# A minibinder for a YwqK family antitoxin, substitution by substitution

The binder covers a broad surface of beta strands and loops, along with the C-terminal tail, on a YwqK family antitoxin from Phytohabitans rumicis. Charged, polar and hydrophobic side chains share this surface.

Target sequence: MRRARPPRTSRFVYYIPVLRGRTRDNPAGVIRRRSVNGIAVDEAFTRNLVWEPTHALHASDIGRSDRDYTQITAAEAEAFVQRVTAKLGRYITEPSPGVPLRINIDDATAHEGPSYHYRGEPFSGSLLRIDDTGAVIEMIPVRDGVVHGIVREWFPDSTQRSQTTMRDGVPAGTAYTWHPNGQLAEAREFDDDGHVVRTRQWTENGRVLRFPL

Starting design, a helical minibinder of 92 residues: MGGFSRKYIEARLHQRFREFIRKLFRKARSNPKMKRILKSPRFQKYLKREFNKFLKNYFKKGRRGYDSKEAMRALRKLFKKIEKKLKKLLKK

Predicted complex (target, then binder):
């Protein structure tokens, strides 16, 4: 006896990006795909601890992205979700007196000049940028709406990408960047006014790169 | 207060631009003609000119803060323009 049912294709197929330094049992992120009336509907598990829409897998499918993906099992995807949930239990998105926030950067707005606001007030805390696979790729410390402290970036595999000290919105000290292979790519020195006074660069093999920009 | 946010934005945009240039040099490791073009004074002057124009236009549009989505959209347009120029030079 046939009954009216939702499409039987509600089963998810799971994918991970292929990245250097990441194994199948420790991926940088997970995308799940289901078919709804013949149309792929893709979601990434994000640092918000939810599945959110993404176009990263579709972009890869049609050749608009250099990132490759490989299929994993539902059990492997669940293991990833559990690990991320445990790791990100420190995510603080609700206002509390005296408790520093850690929020998704997309939930902050630039307002009146160089000030970040959250829920109508100048933001203090950390802004996190999350890519389409759910990996944290940037952390921006903010004080009274203004970037202040050490701005950090990571590649999707969680290796360091950059480190820049900001003092009241102005670069200070020496900023560093790294190649995807972990080798130092750049050291860039700033004066007290935030102007660059020296830049040193290296290839991914550690050789000096003389490029004036 | 406003001047320091411009310096932050410039630092972030310039960092992304230099990353893109280093990516081009990485791709050129197996392409001596591409490496020669990237190192040429003419092409380096072109890159500097294009980035300076990008910065002027970025701030000229009345932007008051850093909008990461708009910034990345603008940078991708610049990178695509540079890649197209590079491909054209490689065909010669």
């Amino acid at each position: 006896m046939r009954r009216a049912r939702p499409p039987r294709t509600s089963r998810f197929v799971y994918y991970i990006p292929v990245l250097r330094g990441r194994t199948r049992d420790n991926p940088a992120g997970v995308i799940r795909r289901r078919s709804v009336n013949g149309i792929a509907v893709d979601e990434a598990f994000t640092r918000n601890l939810v599945w959110e829409p993404t176009h990263a897998l579709h972009a890869s499918d049609i050749g608009r992205s250099d990132r490759d993906y490989t299929q994993i099992t539902a059990a492997e995807a669940e293991a990833f979700v559990q690990r991320v949930t445990a790791k990100l239990g420190r995510y603080i998105t609700e206002p509390s007196p005296g408790v520093p926030l850690r929020i998704n950067i997309d939930d902050a707005t630039a307002h009146e000049g160089p000030s970040y606001h959250y829920r109508g007030e100048p933001f203090s805390g950390s802004l996190l940028r999350i890519d389409d696979t759910g990996a944290v790729i940037e952390m921006i410390p903010v004080r009274d709406g203004v970037v202040h402290g050490i701005v950090r970036e990571w590649f999707p595999d969680s290796t360091q990408r950059s480190q820049t000290t900001m003092r009241d919105g102005v670069p200070a000290g020496t900023a560093y960047t790294w190649h995807p292979n972990g080798q130092l790519a750049e050291a860039r020195e700033f004066d007290d006014d935030g102007h660059v006074v020296r830049t040193r660069q290296w290839t991914e093999n550690g050789r000096v790169l003389r490029f004036p920009l | 207060m406003g001047g320091f946010s411009r310096k932050y934005i410039e630092a972030r945009l310039h960092q992304r631009f230099r990353e893109f240039i280093r990516k081009l040099f990485r791709k050129a490791r197996s392409n001596p003609k591409m490496k020669r073009i990237l190192k040429s004074p003419r092409f380096q002057k072109y890159l500097k000119r294009e980035f300076n124009k990008f910065l002027k236009n970025y701030f000229k549009k009345g932007r008051r803060g850093y909008d990461s989505k708009e910034a990345m959209r603008a940078l991708r347009k610049l990178f695509k323009k540079i890649e197209k120029k590079l491909k054209k030079l490689l065909k010669k």

All structures and changes in binding here come from computation, not measurement. Each trial alters the template, meaning the best design so far, and is compared with it. Substitutions carry forward only when the variant ranks higher.

## Trial 1: H14Q/Q15Y

What do glutamine and tyrosine do side by side in binder helix 1?

Result: Predicted binding is weaker. Binder residue 14 trades contact with target L213 for a hydrogen bond to target R188. Y15 keeps contact with target T177 and hydrogen-bonds to T164. These bonds apparently do not repay packing lost here and elsewhere.

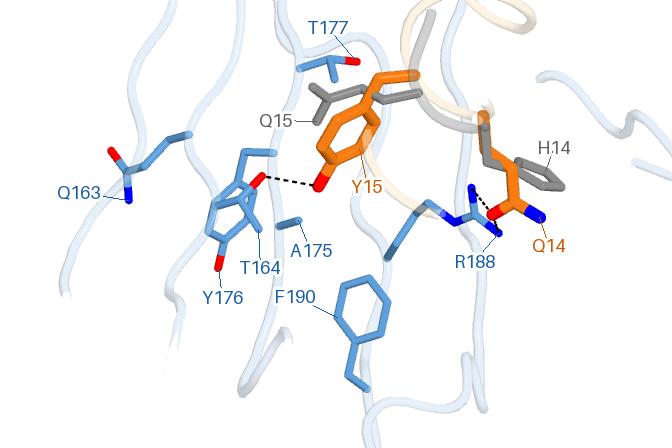
Q15Y and H14Q near target T164, T177 and R188, with old side chains gray, new ones orange and target residues blue. Here and below, any dashes link polar atoms that lie close in one sampled model; the discussion ignores those that don't recur across predictions.

## Trial 2: R16I/R26F

Can hydrophobic residues replace two arginines in helix 1?

Result: The variant ranks far lower. Isoleucine loses the salt bridge from binder R16 to target E153. F26 still lies against target E204, but binder R29 lets go of that glutamate. Lost charge pairing is a plausible cause.

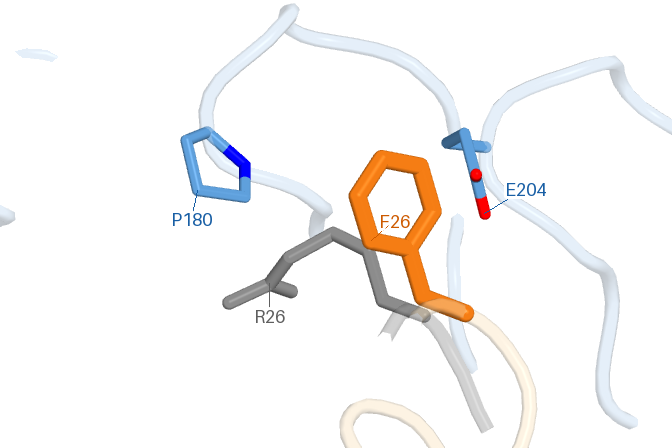
R26F beside target P180 and E204.

## Trial 3: G2W/H14F

How do large aromatics fare in the binder's opening loop and helix 1?

Result: By the model, this design is far less likely to bind. In the template, G2 grazes target P114 and H14 rests on target L213. The variant cannot be placed reliably, so its contacts offer no explanation.

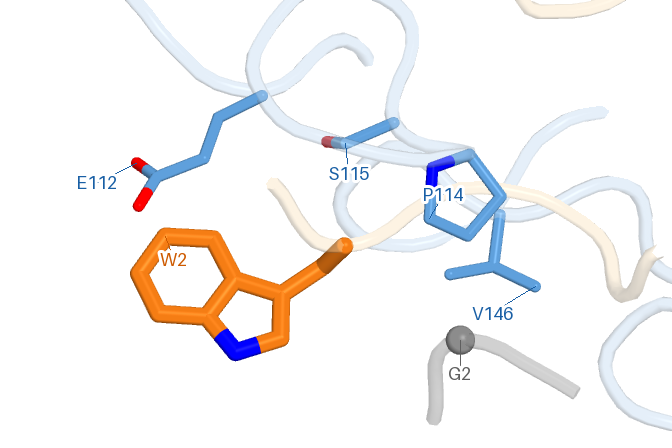
G2W overlaid on the template's pose, near target E112, P114 and S115.

## Trial 4: Q15E/E19F/I21H

What follows from rearranging charge and hydrophobicity along helix 1?

Result: The predicted effect is strongly negative, and no dependable pose emerges. Binder Q15, E19 and I21 previously meet target T177, R161 and F211, respectively. Phenylalanine cannot keep the salt bridge to R161, though any of the substitutions could contribute.

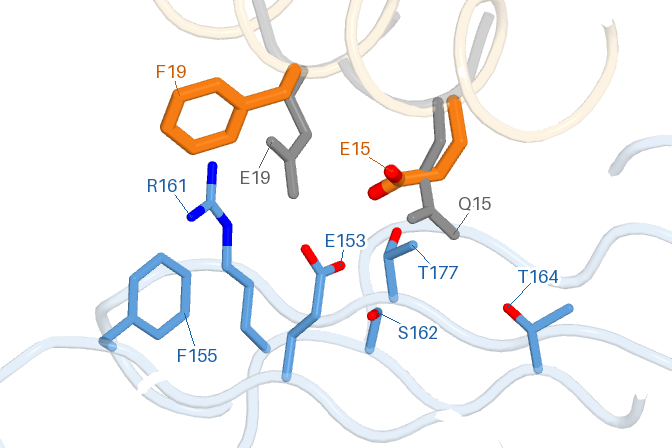
Q15E and E19F overlaid on the template's pose, near target R161 and T177.

## Trial 5: R29H/Y66V

Do smaller side chains in helix 1 and a later loop matter?

Result: The ranking is essentially unchanged. Binder residue 29 gives up its salt bridge to target E204 and only brushes R207, while residue 66 loses faint contact with target Y116 and R129. That salt bridge seems dispensable.

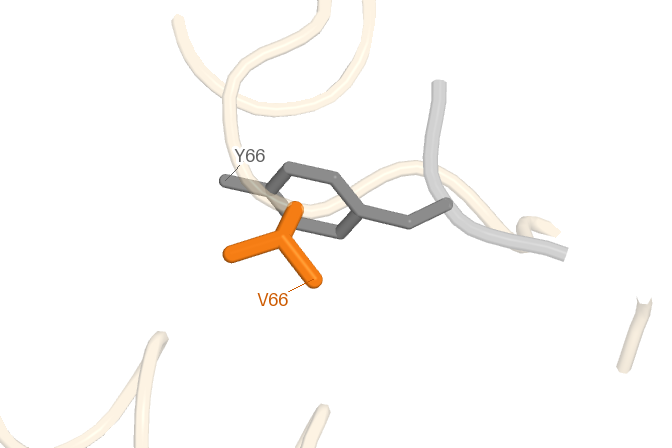
Y66V, with the old binder overlaid on the new pose and no target residue close enough to draw.

## Trial 6: R12F/R64K

What if an arginine in helix 1 becomes phenylalanine and one in a loop becomes lysine?

Result: Predicted binding is far weaker, with the binder's placement uncertain. Binder R12 pairs with target E138 and E153 in the template, whereas R64 only skims target G113 and P114. Leaving those acids without their partner is the likelier cause.

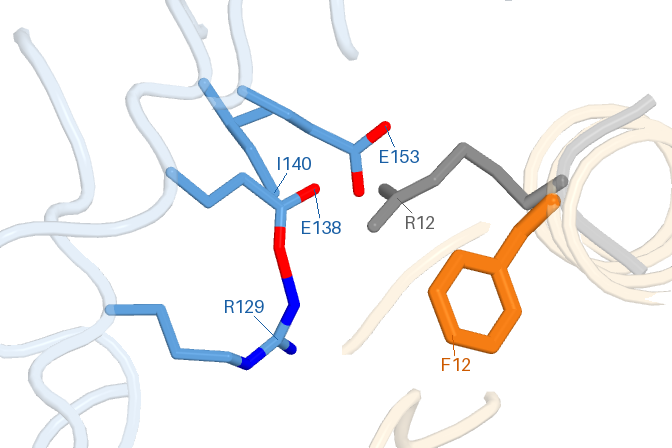
R12F overlaid on the template's pose, near target E138 and E153.

## Trial 7: Q15V/E19D/S68Q

How does the binder respond to shorter side chains in helix 1 and a longer one in helix 4?

Result: It ranks far lower and has no trustworthy pose. In the template, these positions meet target T177, R161 and R129, respectively. Aspartate keeps the charge of binder E19 but may be too short to pair well with R161.

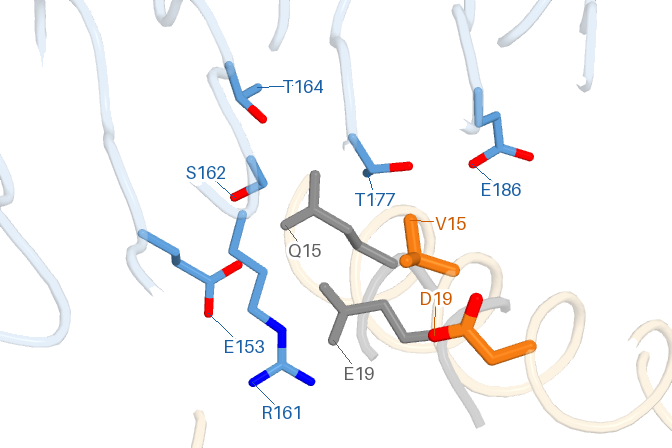
Q15V and E19D near target R161, T164 and T177.

## Trial 8: M1D/E19D/L47Y

What does E19D do alongside an acidic N-terminal residue and a tyrosine in helix 3?

Result: The predicted effect is again strongly negative, with no reliable placement. The template's M1 hardly reaches target P114, while its L47 sits against target F211 and L213. The recurring aspartate is suspect, but tyrosine could also disturb the hydrophobic tail contact.

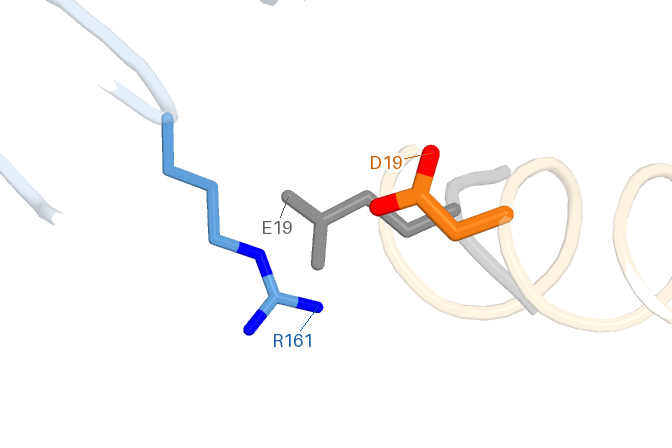
E19D beside target R161.

## Trial 9: F4L/R22A

What comes of trimming side chains in the opening loop and helix 1?

Result: The model finds binding less likely. The pose shifts, and binder residue 4 moves from target P114 to Y116. Alanine loses binder R22's hydrogen bonds to target T177 and Q201, its salt bridge to E186 and its packing against A185 and L209, which may explain the decline.

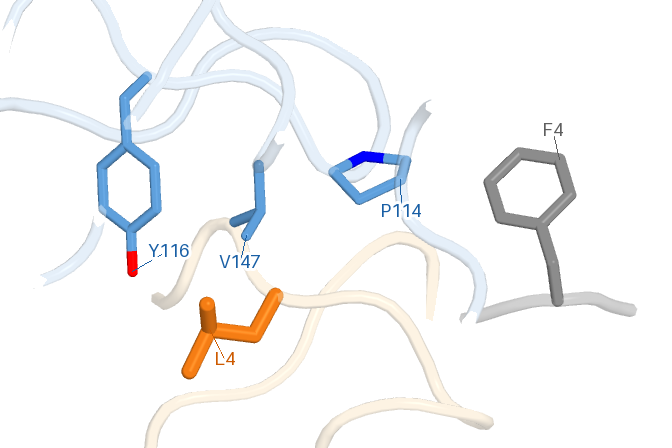
F4L near target P114, Y116 and V147, with the old binder overlaid on the new pose.

## Trial 10: E19Q/L47F

How does an amide in helix 1 combine with an aromatic in helix 3?

Result: Predicted binding is much weaker, and the pose is unresolved. Glutamine matches binder E19 in length but lacks the charge that complements target R161. Extra bulk at binder position 47, beside target F211 and L213 in the template, may also matter.

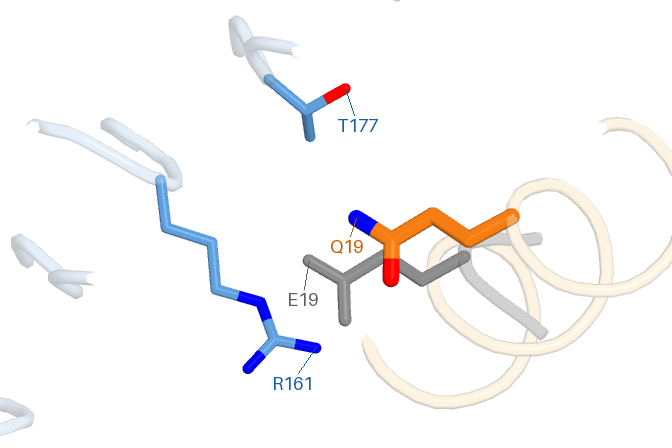
E19Q near target R161 and T177.

## Trial 11: A11H/K69D

What happens with a larger residue in helix 1 and a charge reversal in helix 4?

Result: The variant ranks far higher and becomes the template. Where alanine scarcely reaches target P171, binder H11 nestles against T164, P171 and F190 and hydrogen-bonds to T164. Binder residue 69, formerly a lysine grazing target D106, forms a salt bridge with target R129. Both filling space and matching charge may help.

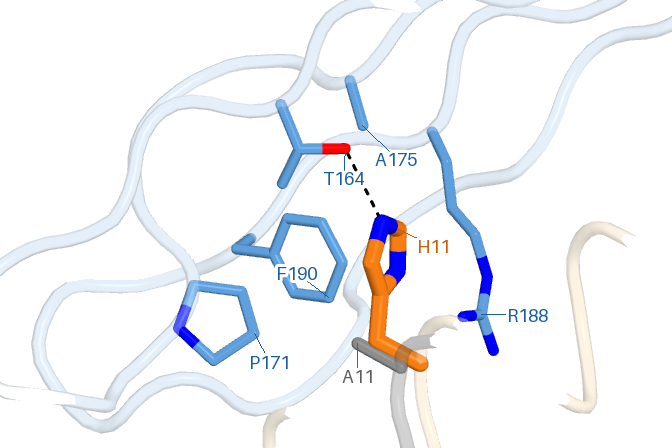
A11H among target T164, P171 and F190.

## Trial 12: R16S/R64K

Can serine in helix 1 and lysine in a loop stand in for arginines?

Result: The predicted effect is negative. Binder S16 loses the salt bridge to target E153. In this template R64 pairs with target E112, which lysine only brushes, so either loss could be responsible.

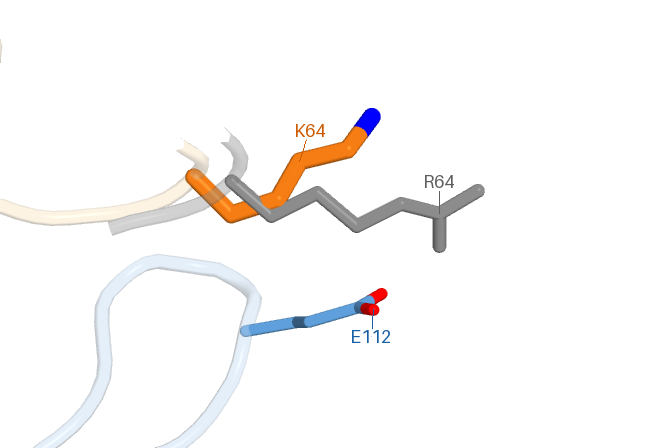
R64K beside target E112.

## Trial 13: E19W/R22L/K48M

What if charged residues in helices 1 and 3 turn hydrophobic?

Result: By the model, binding is far less likely. Binder W19 lies against target F155, W178, H179 and P180, L22 meets target H179 and L209, and M48 adds target P212 to its L213 contact. The salt bridges to target R161 and E186 disappear, and the new packing apparently cannot compensate.

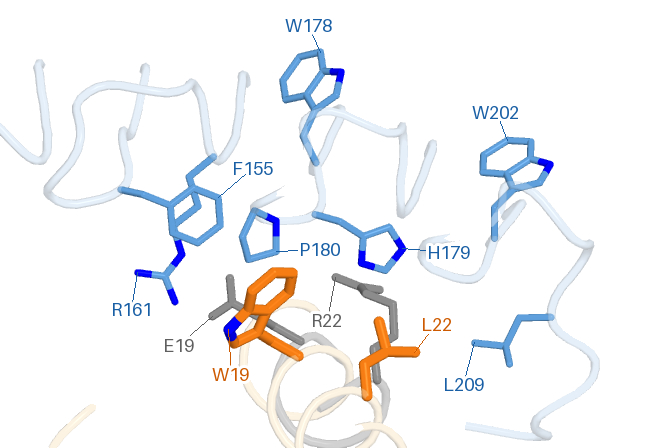
R22L and E19W near target F155, R161, H179 and L209.

## Trial 14: F4Y/R16M/F17L

How does an added hydroxyl in the opening loop fare with methionine and leucine in helix 1?

Result: The design ranks far lower. Binder Y4 keeps target Y116 and V147 but loses I105 and I140. M16 cannot pair with target E153, and L17 nearly loses target L213. Binder H11 also drops its hydrogen bond to target T164, and new backbone hydrogen bonds from the opening loop bring no rescue.

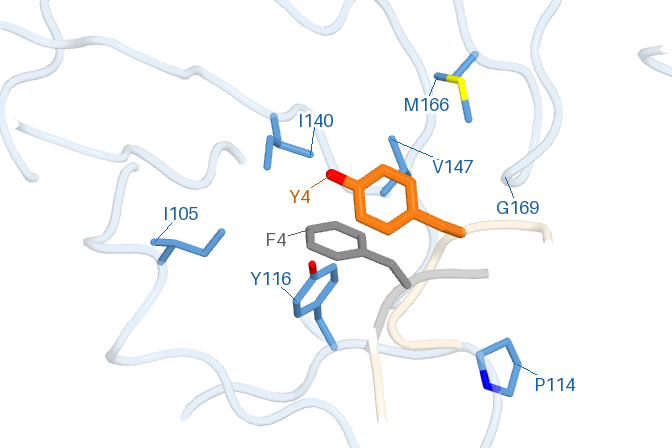
F4Y among target I105, Y116, I140 and V147.

## Trial 15: Q15M/R18M/P41E

What do two methionines in helix 1 and a glutamate in helix 3 bring?

Result: Predicted binding is stronger, and this becomes the template. Binder M15 gives up a hydrogen bond to target T164 and rests on S162 and T177. M18 loses a salt bridge to target E186 but lies against F211 and L213, and removes a positive charge near target R188. Hydrophobic fit and reduced repulsion may explain the gain. Binder residue 41 makes no lasting target contact either way, though replacing proline could steady its helix.

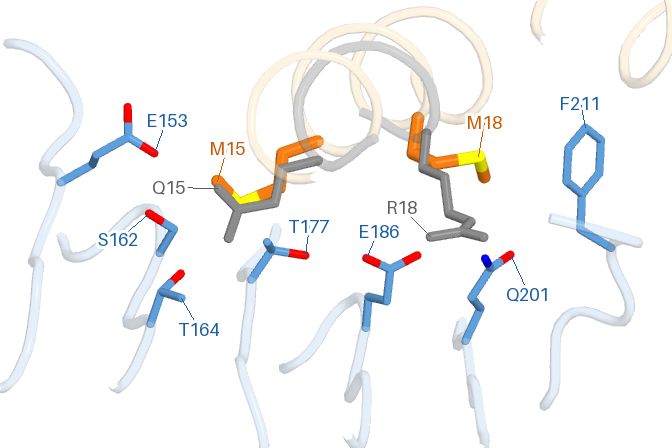
R18M and Q15M near target S162, T177, E186 and F211.

## Trial 16: G2K/K48L

What is the effect of adding a lysine to the opening loop and removing one from helix 3?

Result: Predicted binding is about the same, so the template stays. Binder K2 settles against target A110, which glycine only grazes, while L48 keeps target L213 but loses P212.

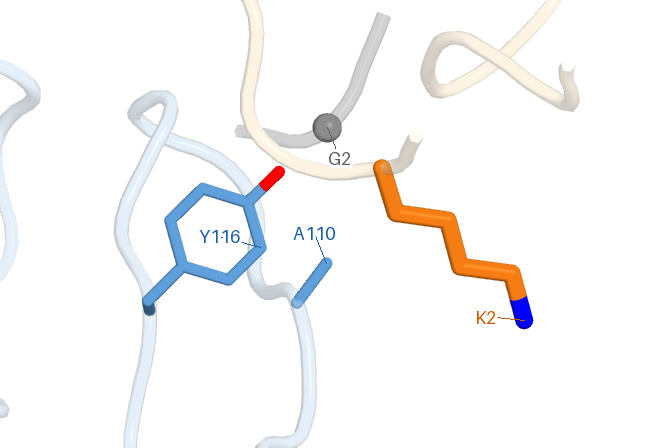
G2K near target A110 and Y116, with the old binder overlaid on the new pose.

## What this target wants from a binder

The best design comes from trial 15 and carries A11H/Q15M/R18M/P41E/K69D. It ranks far higher than the start, and its interface is predicted with confidence.

Final sequence: MGGFSRKYIEHRLHMRFMEFIRKLFRKARSNPKMKRILKSERFQKYLKREFNKFLKNYFKKGRRGYDSDEAMRALRKLFKKIEKKLKKLLKK

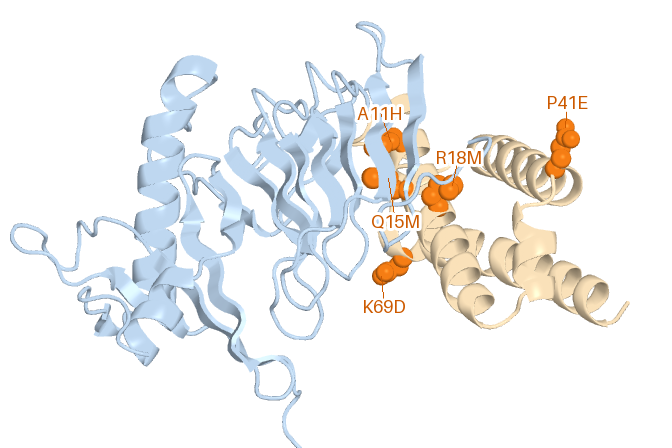
The final complex, with the target pale blue, the binder pale orange and side chains that differ from the start as orange spheres.

The predictions favor a binder whose helix 1 matches the charges on the target's strands: R12 facing target E138 and E153, R16 facing E153, and E19 facing target R161. They also favor keeping binder R22, which hydrogen-bonds to target T177. Every variant altering one of these positions ranks lower, although none changes it alone.

Between these charges, the favored design has histidine at binder position 11, able both to pack and to hydrogen-bond near target T164 and F190, and flexible methionines at 15 and 18. Binder F17, M18, I21 and L47 cover the target's hydrophobic tail at F211 and L213, while the aromatic F4 and Y8 cover the patch around target V147 and M166. An acid at binder position 69 may help, though its salt bridge to target R129 is not among the final contacts.

The predictions argue against shortening or neutralizing binder E19, and against trading the charges at 12, 16, 19 and 22 for hydrophobic side chains, even where that adds packing. Binder positions 29 and 66 appear more forgiving.